The target here is a PTS EIIA type-2 domain-containing protein from Companilactobacillus, or possibly a single domain of it, and the starting design is a 73-residue helical minibinder. All structures and outcomes below are computed, so experiments could tell a different story.

Target: MFKIFRKNHTTANIELKDNNQLSALKLAAKKAADEFNIDEQNIQSSIFASAAAGNIIIEDRAVFMFATSEKKSNVHTMTLTFKDPIAWGNDKTPIDYIIVGIFPEDSEQSTVDDMTDKITNIMHDKSSQLDDIKFNDSGLNKLNQSFTD

Starting design: DELRREQKKTIQDIADFVIKRLEKRSRESGGDEKFDKENEALISDVRMLLRAFMETGSTQAAQILLDLREEVQ

Predicted starting complex, target first:
Amino acid sequence: MFKIFRKNHTTANIELKDNNQLSALKLAAKKAADEFNIDEQNIQSSIFASAAAGNIIIEDRAVFMFATSEKKSNVHTMTLTFKDPIAWGNDKTPIDYIIVGIFPEDSEQSTVDDMTDKITNIMHDKSSQLDDIKFNDSGLNKLNQSFTD
Amino acid sequence: DELRREQKKTIQDIADFVIKRLEKRSRESGGDEKFDKENEALISDVRMLLRAFMETGSTQAAQILLDLREEVQ
């Protein structure tokens, strides 16, 4: 089995200065821009649009959002965890996982839906471990890599 | 309904306030190209979020606008 050399696209146990949804979205955009060499303002607009369309809540603690990039030919994921849960949306769901899917601009909806289903199933299967994974850099990186396997 | 119209007016006023404050920041930036680009992108985002709320009633768009209002003061 080949172990492909992969860069870590995760950050665990983040402490936001302002622990709110907007600050989390802006941080996600900044980190995605840095990790994937994407224009920060373009990815931020895509992330805001995803949020406005209604983010997908997984296991009552994770939010999945998608973004598009003209610079990418494959789907990539980035996963962030937060020390203090963020009150998310109108229901104030306590979110401590943010998963950003970065899709090629010309991706079909079926590709987005398939990735969404895969991530949802993986998070469900790992649900009892998410408290431990949240603080574990190696565990979080393995989780994120499993989304794109 | 009258309640729905009041909510739309409130969110419209919030978006207009945020845009006005961002435009003021751009005028006061002294020609900082990076800051102006970021600021113009954010103004465009505010308009998109407002449209999302007006067209679909997106509560998440409204929440982001409320958070932006607080941030720009």

The binder meets the target with its second and third helices. On helix 2, Lys37 forms a salt bridge with target Asp39, while Glu38 and Ala41 rest against target Gln41. The binder's Asp45 hydrogen bonds to target Ser45 and touches target Phe48, and its Met48 covers target Phe48 and Ala49.

In the connecting loop, the binder's Ser58 hydrogen bonds to the backbone of target Ala52. Along helix 3, Thr59 meets target Asn90, Ala61 meets target Ala52, and Ile64 meets target Leu25. The binder's Asp67 and Leu68 both lie against target Leu22, and its Glu71 pairs with target Lys26.

Each round makes several swaps in the parent sequence, meaning the best design so far, and is judged against it.

What does D45E/A52F/L68A do to the starting design?

Result: Computed binding goes down sharply, and the variant has no reliable placement on the target. Glu lengthens the side chain that bonded to target Ser45, Phe adds a ring where the binder only grazed target Ala52, and Ala shortens the one resting on target Leu22. Any of these could spoil the fit, and the parent stays.

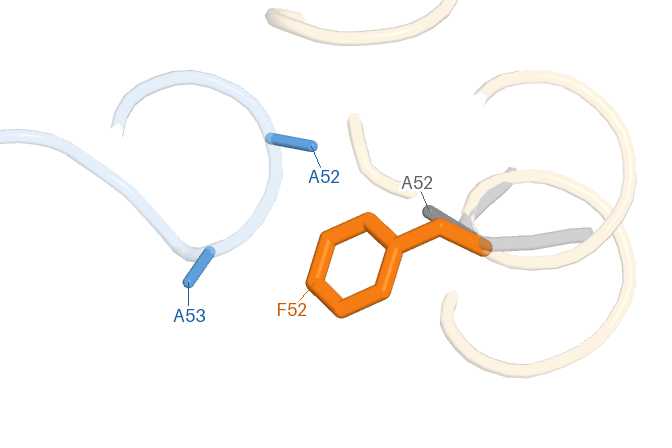
A52F near target Ala52 and Ala53, overlaid on the earlier pose, with the old side chain in gray, the new one in orange and target residues in blue. The close-ups each come from a single predicted structure, whose polar contacts are dashed; the description keeps to bonds found in a majority of the models.

How does K37R/L49F/D67Q fare?

Result: The variant is predicted to bind much more weakly, with no dependable pose, and is dropped. Arg keeps the charge that paired with target Asp39, and Gln removes a charge beside target Leu22. The binder's Leu49 only brushed target Phe48 and Ala52, so a rigid ring there may lack room.

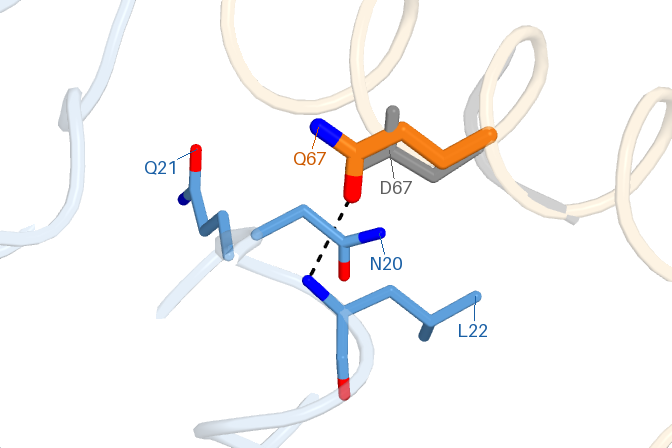
D67Q with target Asn20, Gln21 and Leu22.

What happens with K8V/E38K/R69A?

Result: The modelled interface deteriorates badly, leaving the binder's position uncertain and the parent in place. Of the replaced residues, only Glu38 had a steady contact, against target Gln41. Reversing its charge could matter, but so could effects of the other swaps on the binder's own helices. The contacts cannot settle it.

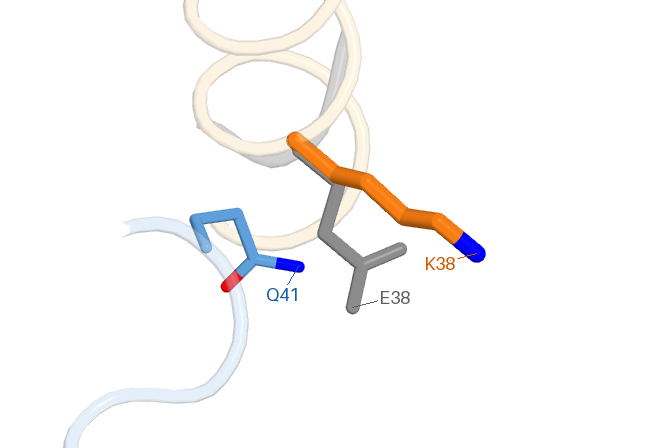
E38K beside target Gln41, overlaid on the earlier pose.

Where does K37R/T59S/D67Q leave the design?

Result: Computed binding is about the same, so the parent is kept. The binder's Arg37 preserves the salt bridge to target Asp39. Its Gln67 still touches target Leu22 and adds a hydrogen bond to that residue's backbone, while Ser59, a methyl group smaller than Thr, hardly reaches target Asn90. Since K37R and D67Q are tolerated here, L49F becomes the likeliest cause of the drop in round 2.

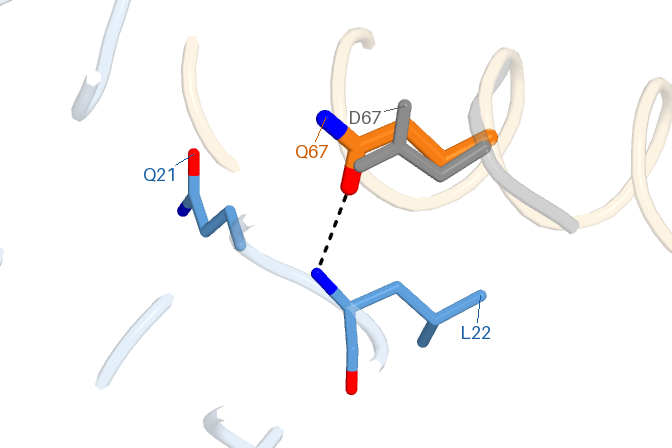
D67Q with target Gln21 and Leu22.

What comes of A52P/I64T/D67T?

Result: The modelled interaction gets far weaker, no convincing pose emerges, and the swaps are discarded. Proline lacks the backbone NH that a helix uses for hydrogen bonding, so it may distort helix 2 near target Ala52. Thr64 offers target Leu25 less hydrophobic surface than Ile did, and Thr67, which replaces the Asp on target Leu22, is a mediocre helix former.

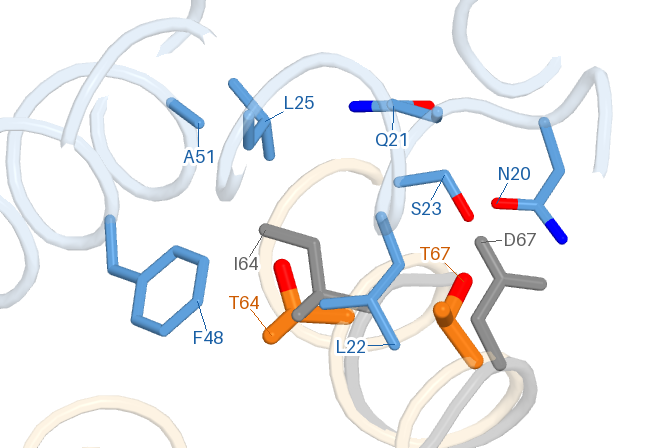
I64T and D67T, overlaid on the earlier pose, with target residues including Leu22, Leu25 and Phe48.

And E38Y/D45S/L49Y?

Result: Predicted binding falls steeply, without a trustworthy pose, and the parent stands. Tyr38 puts a large ring where Glu met target Gln41. Serine at binder position 45 may be too short to reproduce Asp's contacts with target Ser45 and Phe48. Tyr49 echoes the Phe of round 2, adding to the suspicion that aromatics suit that position poorly.

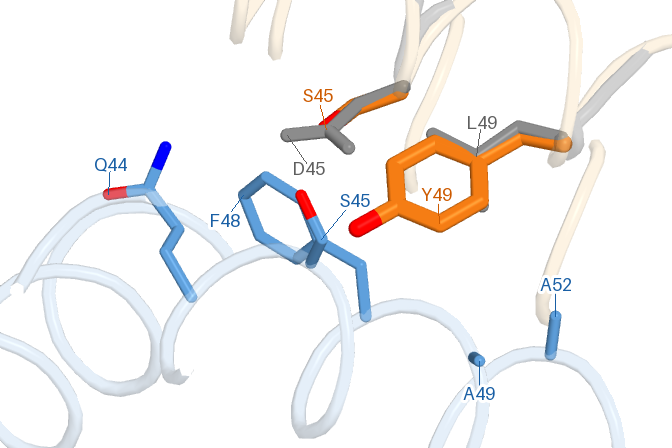
L49Y and D45S, overlaid on the earlier pose, with target residues including Ser45, Phe48 and Ala52.

What is the effect of Q12R/E38K/D67L?

Result: This variant is predicted to bind more tightly and becomes the parent sequence. The binder's Leu67 keeps the contact with target Leu22 and extends to target Asn20. A hydrophobic side chain is a more natural neighbour for leucine than a carboxylate, making this the most plausible source of the gain, though it is not tested alone.

The binder's Lys38 rests on target Gln41 as Glu did, and Arg12 makes no steady contact. With E38K tolerated, suspicion for round 3 shifts toward K8V or R69A.

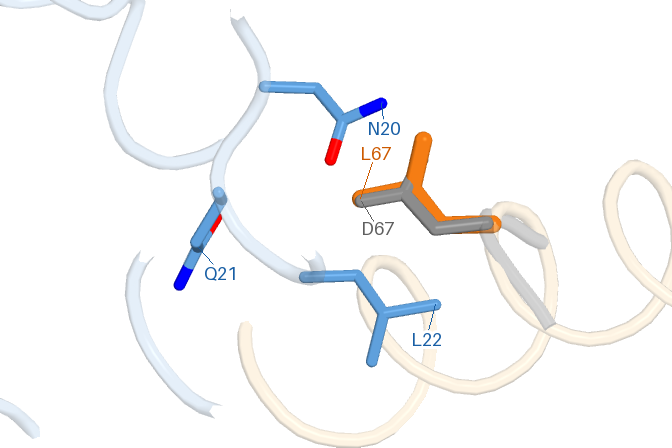
D67L with target Asn20, Gln21 and Leu22.

How does the parent respond to I14V/T59S/R69K?

Result: The modelled interaction is essentially unchanged, and nothing is carried forward. Binder positions 14 and 69 have no lasting contact with the target before or after. Thr59 has none in this parent either, and Ser59 only skims target Asn90. The binder's Lys38 slips off target Gln41 with no evident net cost.

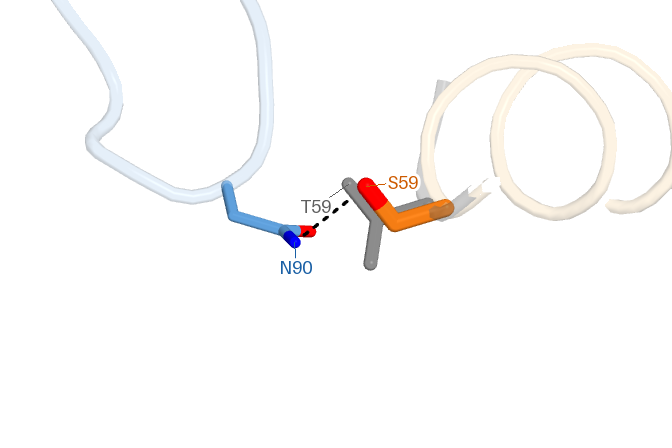
T59S beside target Asn90.

What does S29N/A41V/Q63I bring?

Result: The modelled interface improves, and all three swaps enter the parent sequence. The binder's Gln63 only grazed target Gln21 and Lys92, whereas Ile63 settles against target Gly89. Glycine leaves its backbone accessible, which may suit a nonpolar side chain lying across it.

The binder's Val41 keeps Ala's contact with target Gln41, and Asn29, in a loop, makes no steady contact. Elsewhere on helix 3, Gln60 gains a hydrogen bond to target Asn55 and Ile64 reaches target Phe48. That suggests a better-seated helix, although the credit belongs to the set.

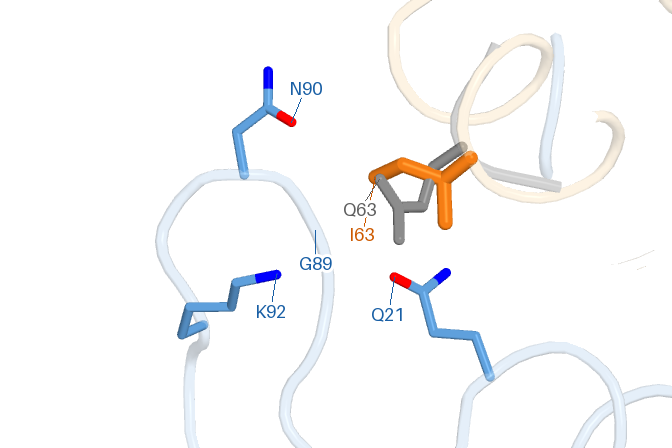
Q63I with target Gln21, Gly89, Asn90 and Lys92.

What about D45Q/A52V/A61Y?

Result: Computed binding drops a long way, the pose becomes unreliable, and the variant is set aside. Gln is longer than the Asp that bonded to target Ser45, and it carries no charge. The binder's Ala52 and Ala61 both lay lightly against target Ala52, so enlarging them may hold the surfaces apart. A faint contact need not mean spare room.

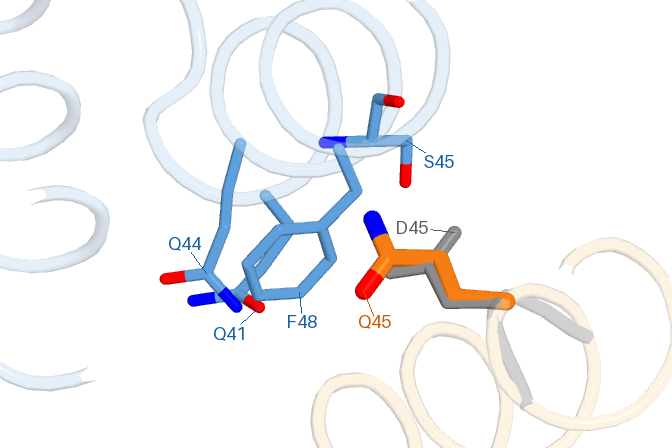
D45Q, overlaid on the earlier pose, with target Gln41, Gln44, Ser45 and Phe48.

How does K38V/M48V/L68I compare?

Result: The design is predicted to bind far more weakly, so the parent stays. The binder's Val38 still touches target Gln41, and Ile68 still touches target Leu22. Val48, however, loses Met's hold on target Phe48 and Ala49, and the binder's Gln60 comes away from target Ala51. The leading explanation is that short, branched valine cannot span the distance methionine does.

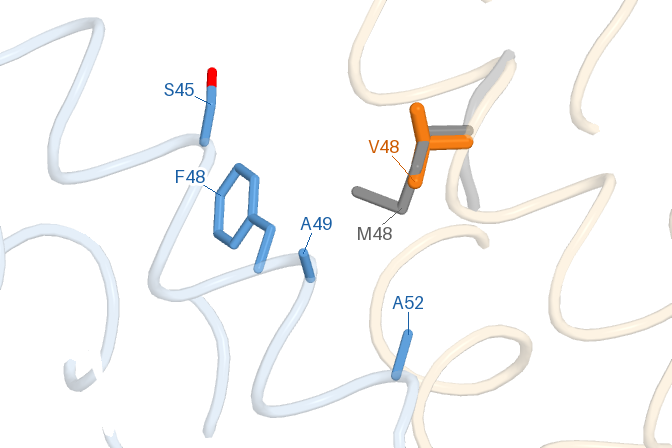
M48V with target Ser45, Phe48, Ala49 and Ala52.

What follows from I14V/F53V/T59S?

Result: Predicted binding holds roughly level, and the parent is retained. Neither binder position 14 nor 53 engages the target steadily, with the old or the new residue. Ser59 loosens Thr's contact with target Asn90, and the binder's Gln60 leaves target Ala51. T59S has now appeared in three neutral rounds, so the threonine methyl seems to contribute little.

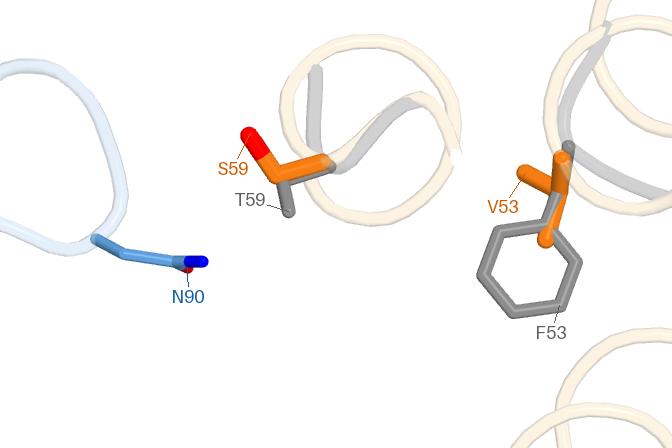
T59S and F53V, with target Asn90.

What does K38H/M48L/I63L do?

Result: The modelled interaction gets much weaker, and the swaps are not kept. The binder's His38 hydrogen bonds to target Gln41, and Leu63 stays on target Gly89. Leu48 retains target Ala49 but loses target Phe48.

On helix 3, Thr59 leaves target Asn90, and Gln60 trades target Ala51 and Asn55 for a hydrogen bond to target Gln21. The new bonds evidently do not make up for the losses. As in round 11, a large decline accompanies the loss of methionine's reach to the target's Phe48 ring.

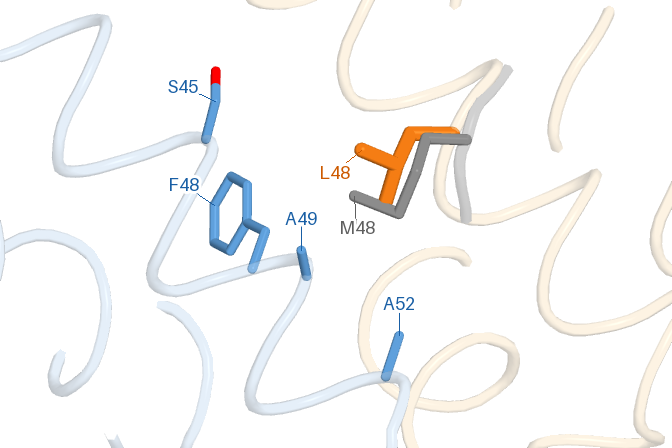
M48L with target Ser45, Phe48, Ala49 and Ala52.

How does D45L/L67I/E71D turn out?

Result: Computed binding goes down heavily, with no credible pose, and the parent remains. Leucine at binder position 45 cannot hydrogen bond to target Ser45 through its side chain. Ile67 branches closer to the backbone than the Leu that lay along target Asn20, Gln21 and Leu22. Asp71 keeps the charge but shortens the reach toward target Lys26. Their separate effects are unknown.

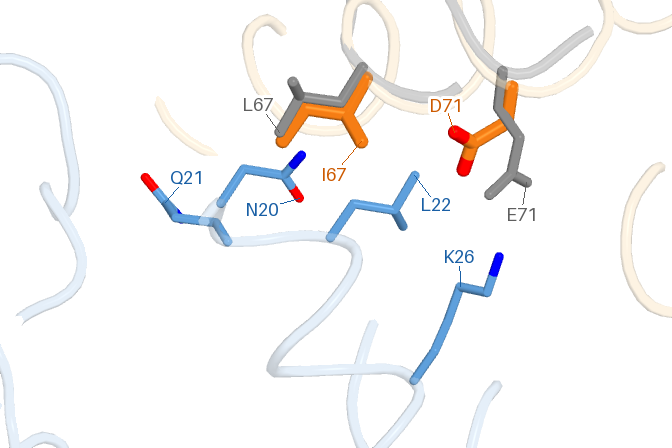
L67I and E71D, overlaid on the earlier pose, with target Asn20, Gln21, Leu22 and Lys26.

What happens with L42I/M48W/A52L?

Result: The modelled interface deteriorates severely, the binder finds no clear placement, and the variant is dropped. Ile42 reshapes a side chain that only brushed target Gln44 and Phe48. Trp48 puts a broad, rigid ring where flexible Met fitted over target Phe48 and Ala49, and Leu adds bulk opposite target Ala52. Crowding is a reasonable guess.

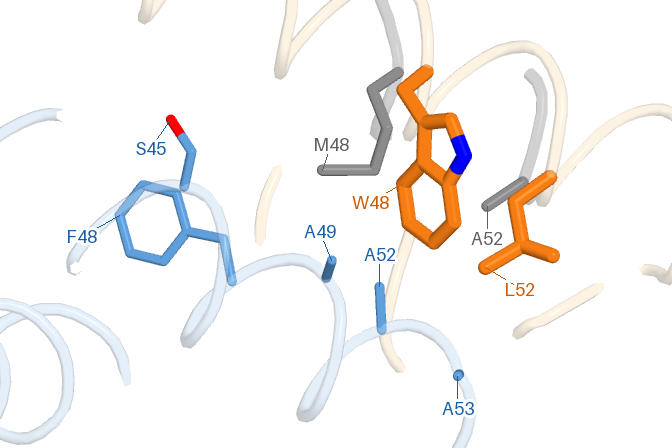
M48W and A52L with target residues including Phe48, Ala49 and Ala52.

Where does L42Y/Q60E/I63V land?

Result: It is predicted to bind more weakly, though the drop is less severe than the preceding one, and the parent is kept. The binder's Tyr42 hydrogen bonds to target Lys26 and leans on target Phe48. Val63 touches target Gly89 and Asn90, and Glu71 picks up target Leu22.

Against that, the binder's Glu60 lies on target Gly54, giving up Gln's contact with target Ala51 and its hydrogen bond to target Asn55. Thr59 also leaves target Asn90, and Ile64 leaves target Phe48. The shift along helix 3 may outweigh the new contacts.

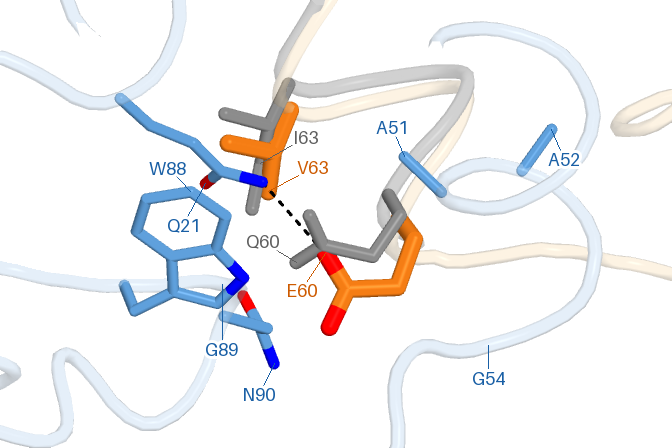
Q60E and I63V with target residues including Ala51, Gly54, Gly89 and Asn90.

What is the outcome of G30P/D36V/K37R?

Result: Computed binding goes up, and this becomes the parent sequence. In the previous parent, Lys37 no longer held a steady contact, and Arg37 restores the salt bridge to target Asp39. Arginine's long reach and broad charged tip suit a carboxylate partner. Round 4 may have shown no gain from it because Lys was still making that bridge.

The binder's Pro30 and Val36 have no steady target contacts, but they could contribute by stiffening the loop or removing a nearby negative charge.

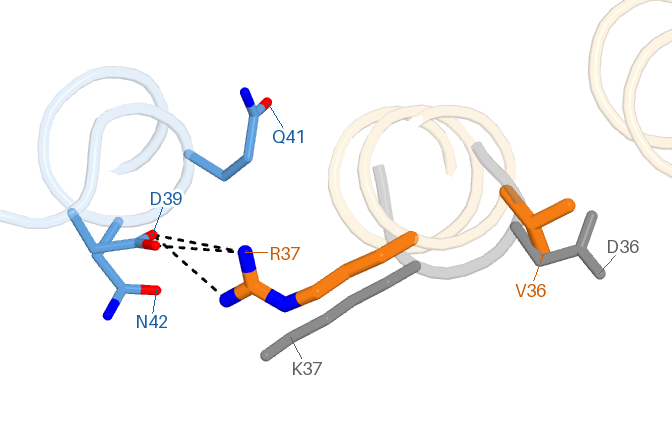
K37R and D36V with target Asp39, Gln41 and Asn42.

And what of D45N/A61F/L68Y?

Result: The modelled interaction gets far weaker, with no dependable pose, so the parent stands. Asn is close in shape to the Asp that bonded to target Ser45 but lacks its charge. Phe61 and Tyr68 bring rings to the sites facing target Ala52 and Leu22. Either could obstruct the fit, so this does not prove that the charge is needed.

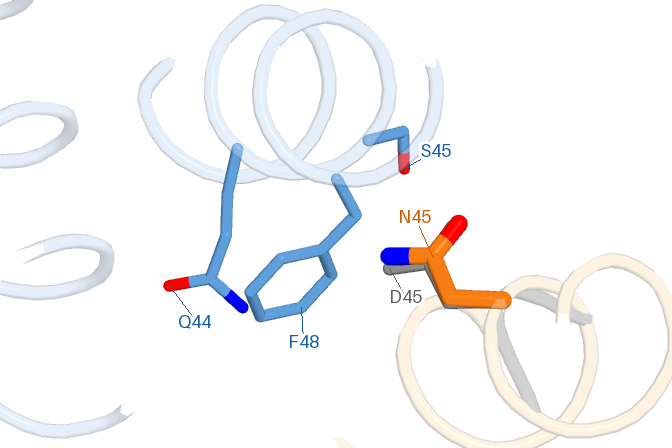
D45N, overlaid on the earlier pose, with target Gln44, Ser45 and Phe48.

The best design overall comes from round 17 and carries Q12R/S29N/G30P/D36V/K37R/E38K/A41V/Q63I/D67L. It is predicted to bind much more tightly than the starting design, and its modelled interface is a confident one.

Final design: DELRREQKKTIRDIADFVIKRLEKRSRENPGDEKFVRKNEVLISDVRMLLRAFMETGSTQAAIILLLLREEVQ

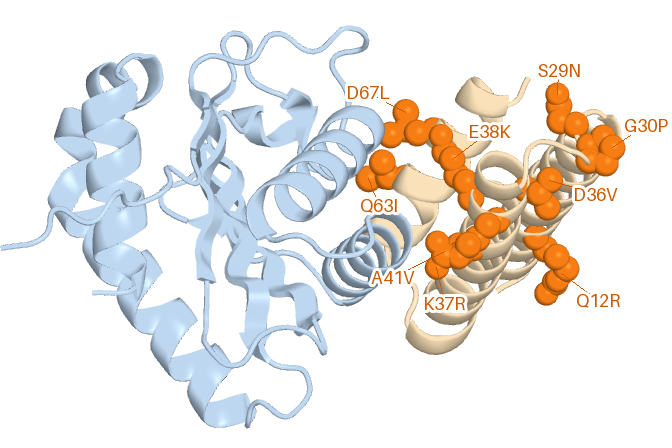
The final complex, with the target in pale blue, the binder in pale orange and side chains that differ from the start as orange spheres.

For this target, the predictions favor a binder that covers its hydrophobic patches with well-fitted, non-aromatic side chains. On helix 2, that means long, flexible Met48 over target Phe48 and Ala49. On helix 3, it means Ile63 against target Gly89, Ile64 against target Leu25 and Phe48, and Leu67 and Leu68 around target Leu22.

The favored polar anchors are the binder's Asp45 at target Ser45, Ser58 at the backbone of target Ala52, and Arg37 and Glu71 in salt bridges with target Asp39 and Lys26. Binder Lys38 and Val41 rest on target Gln41, and neutral Gln60 lies against target Ala51. Position 59 accepts Thr or Ser.

The predictions argue against replacing the binder's Asp45 or Met48, enlarging its Ala52 or Ala61, and putting aromatics at positions 49 or 68. Every variant with one of those changes is predicted to bind far more weakly, though each also carries other swaps, so these warnings rest on recurring patterns rather than isolated tests.